# Reading an Interface Through Its Changes: A Nanobody on an SCP2 Sterol-Binding Domain Protein

## The target and its site

The target was an SCP2 sterol-binding domain-containing protein from an Anaerolineae bacterium. Domains of this family typically hold lipids in a greasy internal cavity. The binder was a nanobody, a single antibody domain that makes contact through three loops (CDR1, CDR2 and CDR3) and, here, parts of its framework.

No binding experiment stands behind these notes: structures and outcomes alike were computed.

Target sequence: MAVFATSDDFYAVMQVIFDRLIADPGATKDFQSRKMIVRIKGTDPDVEIWLNGKTNPIQASIGPQPGRADLDLLLAVDLLHRILTDQESLRAAFMDGRLKVSGNVFRAMQLADLFRKIEAIYPDVMREQGYAV

Starting binder sequence: QVQLQESGGGLVQPGGSLRLSCAASGDVSSINVMGWYRQSPGKQRELVATINIDGITYHVYSVKGRFTISRENAKNAWYLQMNSLKPEDTGVYYCHARRLGRPSSWGQGTQVTVSS

Backbone model:
């Protein structure tokens, strides 16, 4: 059974996460300094998130957006969940092909701090949103 | 299935207050999290607030301190008290019932307009 039954369920959690991160400037400072636009596409369910690090504060958007991203990430939503609950390594998922990266792959390594910041609050947000984690 | 009906929207001046209501019917015991969302013209539907079955709430930063989500178990009803309203709060407000392991349900929406 997929962790999120629908894209709306996933988006509800991610909107809480991004609202908290953006309200804390220290949490997004590193990502903002990288000056990149990242698109994350998830499967099962099909989801899309855009993170714009070229603005102050950074902007997070859900669903398809016009324009080009500097990096595209593609992974199963359940894999993202396992990464954010420290059950899988982001690097390991990239190395074995379960996380696909398009664009400047060298810049993809610069996302590690942002993912650590998300991971730090994700289990709490999930529990508050009614999930067992 | 869960059916949701919002009410309480309207036109109000800046600084005013409104209370939105969401009445739930059907398989209400399956509701794990109730949320309020809003959609302004030309923008994505955005989260406003949530409340889980343990009564733990979350309010987005832009409304924290001004809006309060609550529930009344005896009536299967949820509320959004909106104080100190601003023009940027204008939009259609939806209640949203999230159900563990099942598709969520949306209400039809109620219009809130904040204008002088």
């Amino acid at each position: 059974m997929a962790v999120f039954a629908t894209s709306d369920d996933f988006y509800a959690v991610m909107q809480v996460i991004f609202d908290r991160l953006i309200a804390d400037p220290g949490a997004t400072k590193d990502f903002q300094s990288r000056k990149m636009i990242v698109r994350i596409k998830g499967t099962d369910p099909d989801v899309e998130i855009w993170l714009n690090g070229k603005t102050n504060p950074i902007q997070a958007s859900i669903g398809p957006q016009p324009g080009r991203a500097d990096l595209d990430l593609l992974l199963a939503v359940d894999l993202l969940h396992r990464i954010l609950t420290d059950q899988e390594s982001l690097r390991a998922a990239f190395m074995d092909g379960r996380l696909k990266v398009s664009g400047n792959v060298f810049r993809a390594m610069q996302l590690a701090d942002l993912f650590r910041k998300i991971e730090a609050i994700y289990p709490d947000v999930m529990r508050e949103q009614g999930y067992a984690v | 299935q869960v059916q949701l009906q919002e009410s309480g929207g309207g036109l109000v001046q800046p600084g005013g207050s409104l209370r939105l209501s969401c009445a739930a019917s059907g398989d209400v015991s399956s509701i794990n999290v109730m949320g309020w969302y809003r959609q302004s013209p030309g923008k994505q539907r955005e989260l406003v607030a949530t409340i889980n079955i343990d009564g733990i709430t979350y309010h987005v930063y832009s409304v924290k301190g001004r809006f309060t989500i609550s529930r009344e178990n005896a009536k299967n009803a949820w509320y959004l008290q909106m104080n100190s309203l601003k023009p940027e709060d204008t939009g259609v407000y939806y209640c949203h019932a999230r159900r563990l392991g099942r598709p969520s349900s949306w209400g039809q929406g109620t219009q809130v307009t904040v204008s002088s």

Numbering ran sequentially along each chain, not by an antibody scheme.

The site combined an early helix of the target, a late helix and the tail after it. The early helix offered acidic Asp8, Asp9 and Asp19, basic Arg20, and small or greasy Ala12 and Val16. The late helix offered Asp124, Glu128 and Gln129, followed by Gly130 and Tyr131. It was a largely polar, acid-rich surface with a few greasy patches.

In the starting design, CDR2 lay over both helices, while Arg98 in CDR3 formed a salt bridge with target Asp9. Framework residues added contacts along the early helix. This design was the first template.

## Y58N, R102M and P103N

Binder Tyr58, in CDR2, packed on target Val16, Asp19 and Arg20 and hydrogen-bonded to Asp19. In CDR3, Arg102 grazed target Ala5 and Asp9, and Pro103 grazed Thr6. The changes put Asn at 58, Met at 102 and Asn at 103.

Predicted binding was improved, and this design became the template. Asn58 still packed on Val16 but now hydrogen-bonded to target Arg20 and Glu128, while residues 102 and 103 had no lasting contact. The binder also shifted. Its Arg45 gained a salt bridge with target Asp8, and Tyr37 and Leu47 packed on Ala12, while Gln44 lost its hydrogen bond to the backbone of Ile62. The new opposite-charge pair may have helped, but three changes came together and none can be credited alone.

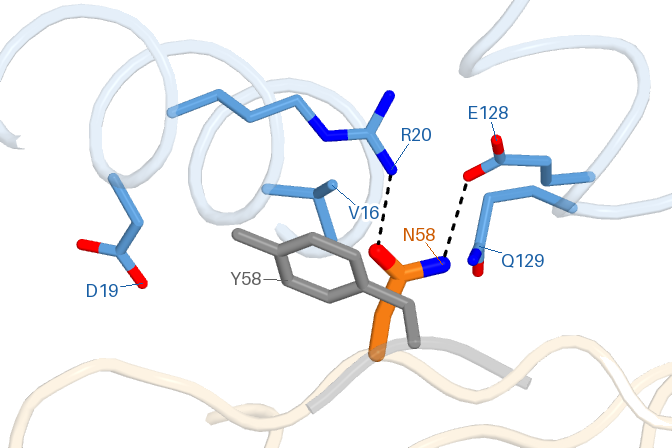
Y58N near target Val16, Asp19, Arg20, Glu128 and Gln129, with the old side chain gray, the new one orange and the target's residues blue. The close-ups each come from a single predicted structure, whose polar contacts are dashed; the discussion ignores those that don't recur across predictions.

## N58Y and N103P

Asn58 packed on target Val16 and hydrogen-bonded to Arg20 and Glu128; Asn103 had no lasting contact. These changes restored the starting residues at both positions, leaving Met102 as the only difference from the starting design.

Predicted binding was greatly reduced, so the template stayed. The model could not place this variant with confidence, leaving no reliable new contacts to read. Tyr58 had found partners in the starting design, so its size alone is a poor explanation, and the contacts do not supply a better one.

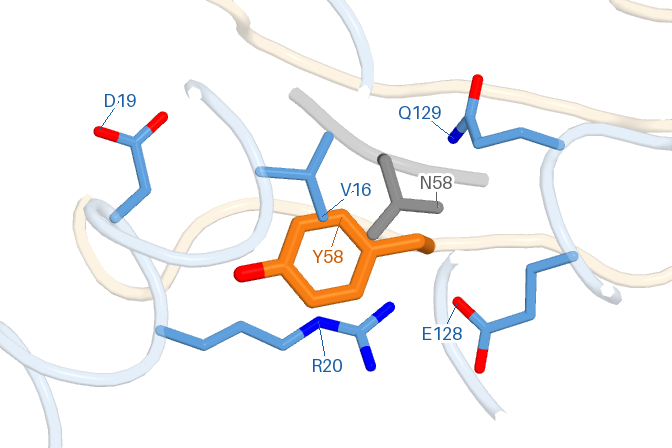
N58Y near target Val16, Asp19, Arg20, Glu128 and Gln129.

## N32H, N58G and R98F

Asn32, in CDR1, hydrogen-bonded to the backbone of target Gly130. Asn58 kept the contacts just described. Arg98 paired with target Asp9, hydrogen-bonded to the backbone of Gln129 and to Tyr131, and packed on Tyr131. The replacements were His, Gly and Phe.

The model predicted a large loss of binding, and the template was kept. No trustworthy placement emerged. A likely contributor was the loss of positive charge opposite Asp9, since Phe is neutral, but the other two changes may have shared in the effect.

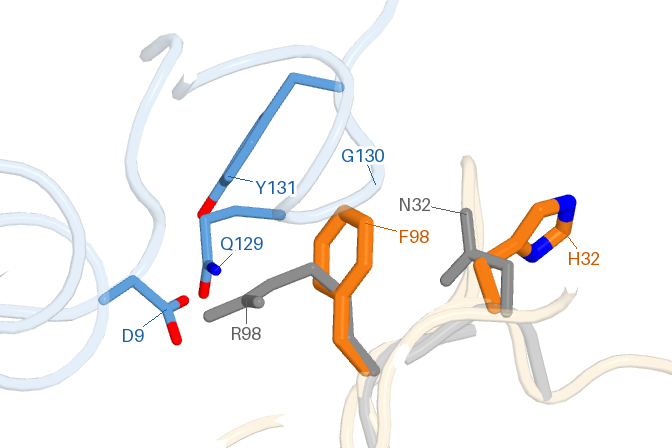
R98F and N32H laid onto the earlier design's pose, near target Asp9, Gln129, Gly130 and Tyr131.

## T50E, I56L and R98N

Thr50, in CDR2, packed on and hydrogen-bonded to target Gln129. Nearby Ile56 packed on Glu128, and Arg98 held its salt bridge with Asp9. The changes introduced Glu, Leu and Asn.

Again binding was predicted to be far weaker, and the template did not change. The variant's position was too uncertain to assign contacts. Two of the changes made the binder more negative against an acid-rich surface: Glu50 added a negative charge and Asn98 removed a positive one. That probably counted against the design, though the shares cannot be separated.

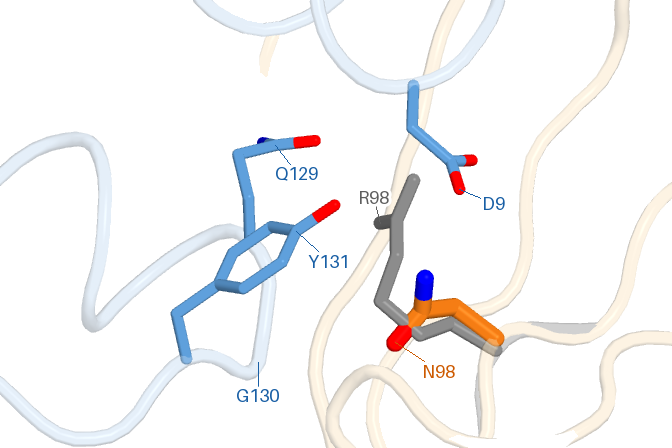
R98N laid onto the earlier design's pose, near target Asp9, Gln129, Gly130 and Tyr131.

## V33L, N52L and I56N

Val33, in CDR1, packed on target Gln129. In CDR2, the side chain of Asn52 hydrogen-bonded to the backbone of Glu128, and Ile56 packed on that same residue. Leu took the first two positions and Asn the third.

This design fared much worse in the predictions, so it was set aside. Its pose was unresolved. Leu52 put a greasy side chain where a polar one had met charged Glu128, a plausible mismatch, but the trial did not isolate it.

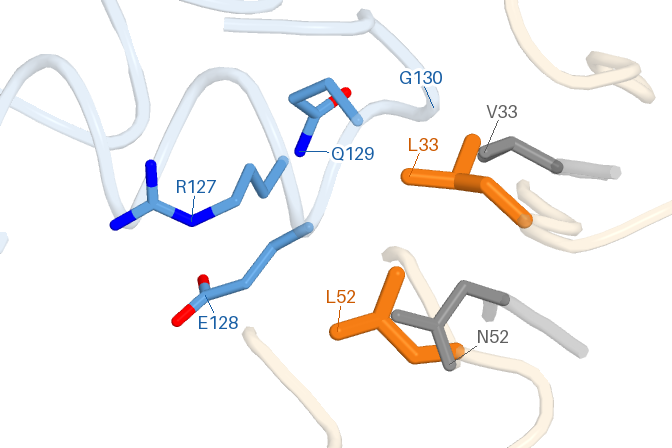
V33L and N52L near target Arg127, Glu128, Gln129 and Gly130.

## V33K, H59Y and R98W

Val33 packed on target Gln129, His59 only brushed Asp19, and Arg98 made its contacts with Asp9, Gln129 and Tyr131. The new residues were Lys, Tyr and Trp.

Predicted binding dropped sharply, and the template remained in place. The model gave no dependable arrangement for the variant. Trp98 is large and aromatic but carries no positive charge for Asp9, which may explain part of the loss.

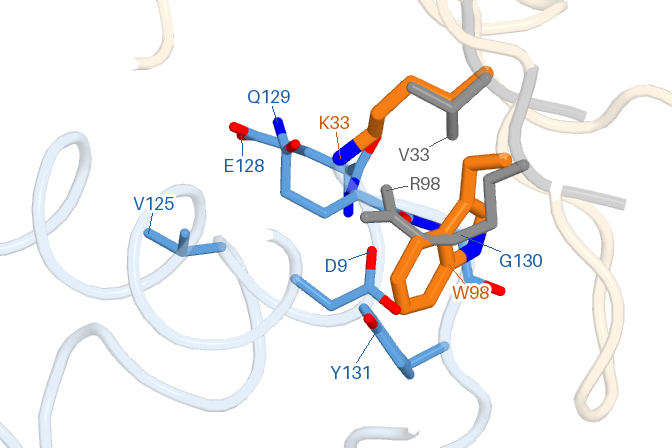
R98W and V33K laid onto the earlier design's pose, near target Asp9, Val125, Glu128, Gln129, Gly130 and Tyr131.

## N58V and R98N

Asn58 packed on target Val16 and hydrogen-bonded to Arg20 and Glu128, while Arg98 held Asp9 and the tail. Val replaced the first and Asn the second.

The outcome was a large predicted reduction, and neither change was carried forward. Where the variant would sit remained unclear. Val58 could not hydrogen-bond through its side chain, and Asn98 could not form a salt bridge, so either loss, or both, may have mattered.

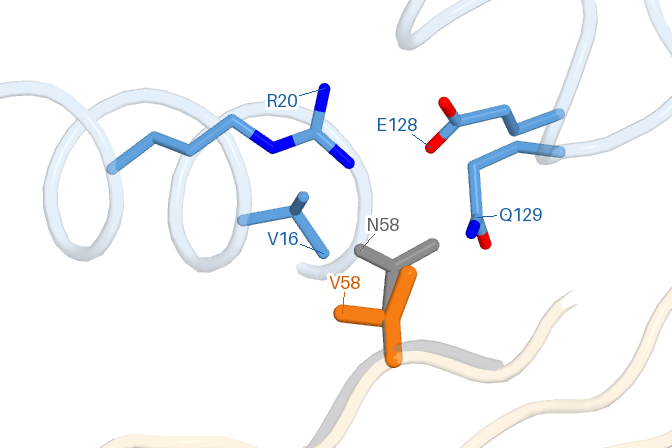
N58V laid onto the earlier design's pose, near target Val16, Arg20, Glu128 and Gln129.

## T50Y and H59R

Thr50 packed on and hydrogen-bonded to target Gln129. His59 lay at the edge of the contact, just reaching Asp19. Tyr and Arg replaced them.

Binding was predicted to be much poorer, leaving the template as it was. No reliable pose was available. Tyr50 is far bulkier than Thr and may have crowded Gln129. Arg59 carried a charge that should suit Asp19, so the contacts offer no reason to blame it.

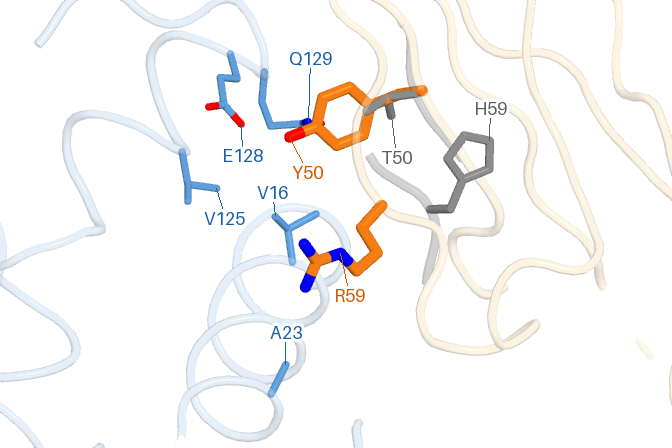
T50Y and H59R laid onto the earlier design's pose, near target Val16, Ala23, Val125, Glu128 and Gln129.

## I56L and N58S

Ile56 packed on target Glu128; Asn58 packed on Val16 and hydrogen-bonded to Arg20 and Glu128. The changes were to Leu and Ser.

Predicted binding was reduced, clearly but less drastically than in the preceding trials, and the template was retained. This time the pose was readable. Leu56 still packed on Glu128, and Ser58 kept both hydrogen bonds but lost its packing on Val16. Asn52 and Tyr61 gained contacts elsewhere, while Tyr37 came away from Ala12. The smaller Ser probably left Val16 less well covered.

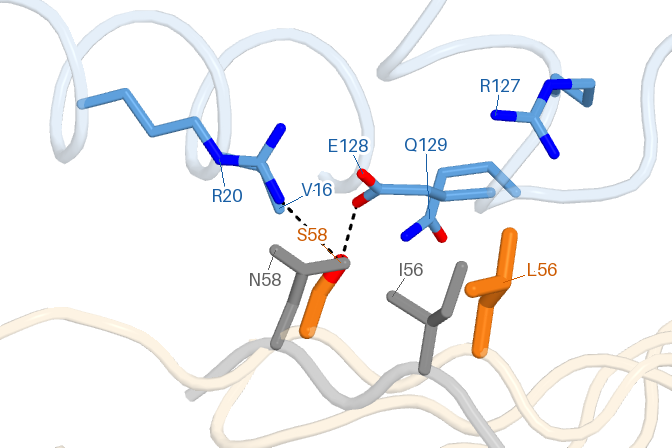
N58S and I56L near target Val16, Arg20, Arg127, Glu128 and Gln129.

## N52S, I56R and N58H

Asn52 hydrogen-bonded to the backbone of target Glu128, and Ile56 packed on that residue. Asn58 packed on Val16 and hydrogen-bonded to Arg20 and Glu128. Ser, Arg and His took their places.

Predicted binding was improved, and all three changes entered the new template. Arg56 formed salt bridges with target Asp124 and Glu128. His58 packed on Val16 and Asp19 and hydrogen-bonded to Asp19, giving up Asn58's polar partners. Ser52 merely skimmed Glu128, and Leu47 lost a backbone hydrogen bond to Gln15. Arg56's positive charge between two acids is the likeliest gain, though the trial did not test it alone.

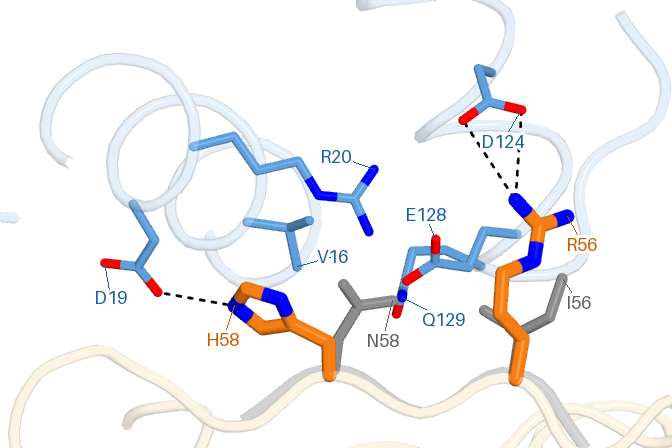
N58H and I56R near target Val16, Asp19, Arg20, Asp124, Glu128 and Gln129.

## V33H, R56S and R98S

Val33 packed on target Gln129. Arg56 bridged to Asp124 and Glu128, and Arg98 paired with Asp9 while also contacting Gln129, Gly130 and Tyr131. His replaced Val, and Ser replaced each Arg.

Predicted binding was far lower, and the template carried on unchanged. The variant had no well-defined placement. Two positive charges facing acidic residues were lost at once, a reasonable explanation, although the change at 33 came with them.

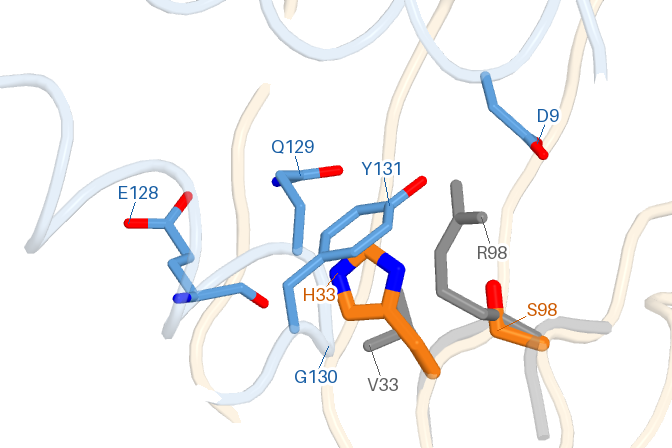
R98S and V33H laid onto the earlier design's pose, near target Asp9, Glu128, Gln129, Gly130 and Tyr131.

## R56K and H58Y

Arg56 made salt bridges with target Asp124 and Glu128. His58 packed on Val16 and Asp19 and hydrogen-bonded to Asp19. Lys and Tyr replaced them.

The pair brought a large predicted loss, so the template kept Arg56 and His58. The model did not settle on a position for the variant. Lys preserves the positive charge, and Tyr58 had contacted this surface in the starting design, so simple chemistry does not account for the size of the drop.

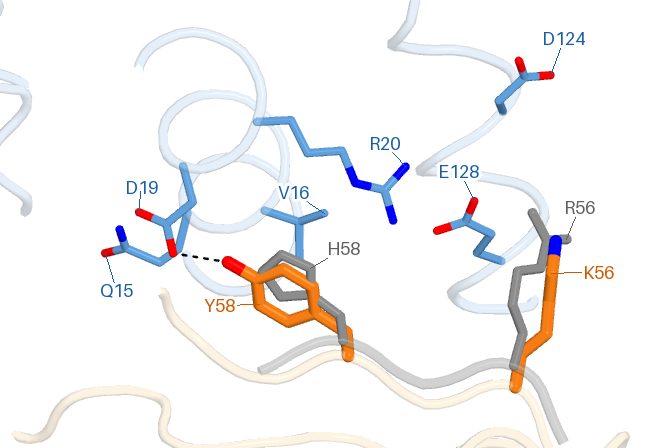
H58Y and R56K near target Gln15, Val16, Asp19, Arg20, Asp124 and Glu128.

## N32Q, R98G and L100V

Asn32 now only grazed target Gly130, and Leu100, in CDR3, lightly touched Gly130 and Ala132. Arg98 retained its salt bridge with Asp9 and its contacts with the tail. The changes gave Gln, Gly and Val.

Predicted binding was again much reduced, and the template held. No firm pose could be assigned. Gly98 has no side chain with which to pair with Asp9, probably the most consequential loss given how slight the other two contacts were.

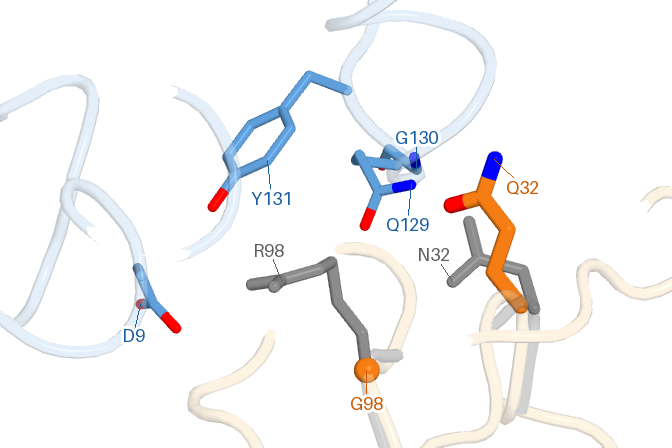
R98G and N32Q laid onto the earlier design's pose, near target Asp9, Gln129, Gly130 and Tyr131.

## T57I and M102R

Thr57, in CDR2, slightly touched target Glu128, and Met102, in CDR3, had no lasting contact. Ile replaced Thr, while Arg returned to position 102, as in the starting design.

Predicted binding was improved, and both changes joined the template. Arg102 packed on target Met1, and its side chain hydrogen-bonded to the backbone of Ala2. Ile57 touched Glu128 as slightly as Thr57 had. Arg56 now lay near target Arg20, an unfavorable pairing of like charges. The new contacts at 102 probably outweighed it, though a contribution from Ile57 cannot be excluded.

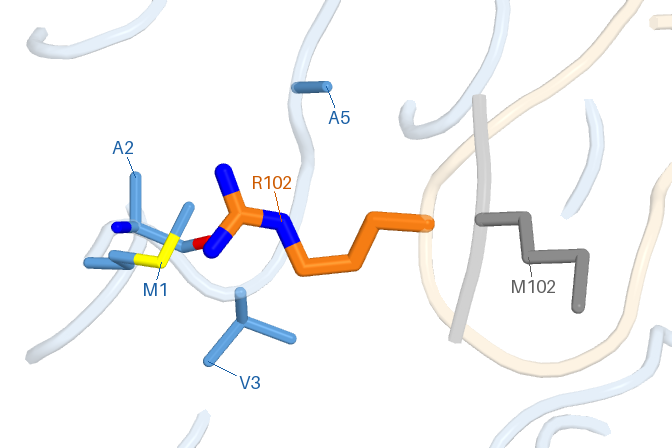
M102R near target Met1, Ala2, Val3 and Ala5, with the old binder laid onto the new pose.

## H58Y and R102L

His58 packed on target Val16 and Asp19 and hydrogen-bonded to Asp19. Arg102 packed on Met1 and hydrogen-bonded to the backbone of Ala2. Tyr and Leu replaced them.

Predicted binding was greatly reduced, and the template stood. Tyr58 kept every contact of His58 and added packing on Arg20, so contacts at that position do not explain the result. Leu102 only grazed Ala5 and Thr6; its side chain cannot hydrogen-bond, which may have cost the hold on Ala2. The binder also shifted, losing Arg56's salt bridge with Asp124 and Tyr37's packing on Ala12.

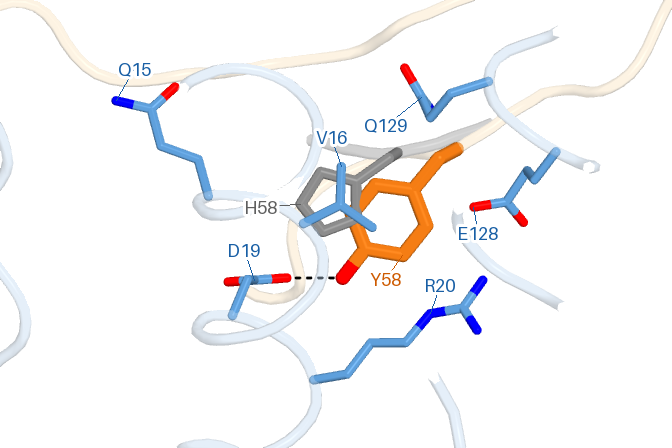
H58Y near target Gln15, Val16, Asp19, Arg20, Glu128 and Gln129.

## The best design

The best design was the one produced by T57I and M102R. It differed from the starting binder by N52S, I56R, T57I, Y58H and P103N, and its predicted binding was greatly improved over that start.

Best binder sequence: QVQLQESGGGLVQPGGSLRLSCAASGDVSSINVMGWYRQSPGKQRELVATISIDGRIHHVYSVKGRFTISRENAKNAWYLQMNSLKPEDTGVYYCHARRLGRNSSWGQGTQVTVSS

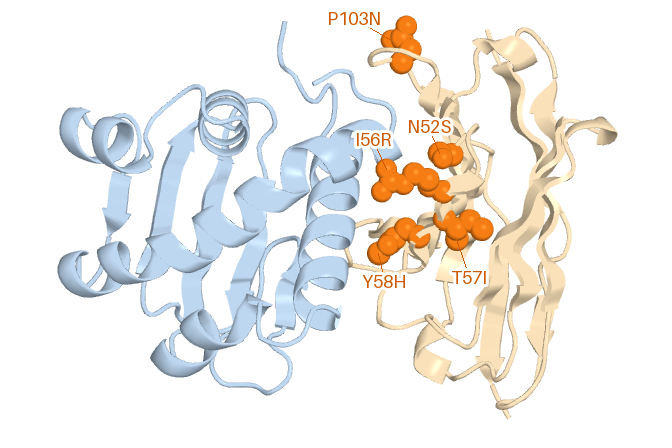
The whole final complex, with the target pale blue, the binder pale orange and the side chains that differ from the start shown as orange spheres.

## What this target wants from a binder

The predictions favored positive charge opposite the target's acids. Arg98 faced Asp9 and also held Gln129 and Tyr131. Every design that replaced it, with Phe, Asn, Trp, Ser or Gly, fell far behind, always alongside other changes. Arg56 reached Asp124 and Glu128. Designs with Ser or Lys there also fell, but Lys keeps the charge, so charge alone may not be enough. Arg45 added a salt bridge with Asp8.

Position 58 favored a side chain that covered Val16 and also offered a polar group. Asn and then His appeared in improved designs, while designs with Gly, Val or Ser lost ground. Tyr remained a puzzle: it could make good contacts, yet designs that brought it back did poorly, each with another change.

Small side chains suited the area around Gln129. Val33 packed there and Thr50 hydrogen-bonded to it, and designs with larger replacements at either position did badly, though never in isolation. At 102, Arg was favored for its contacts with Met1 and Ala2, whereas Met found no lasting partner and Leu only slight ones. Framework residues Tyr37 and Leu47 supplied greasy contact with Ala12.

The predictions therefore advise keeping Arg98, placing Arg at 56 and 102, using His at 58, and keeping positions 33 and 50 small. They advise against adding negative charge near the acids or giving up a salt bridge for greasy bulk. Because changes were nearly always grouped, testing them singly would be the natural next step.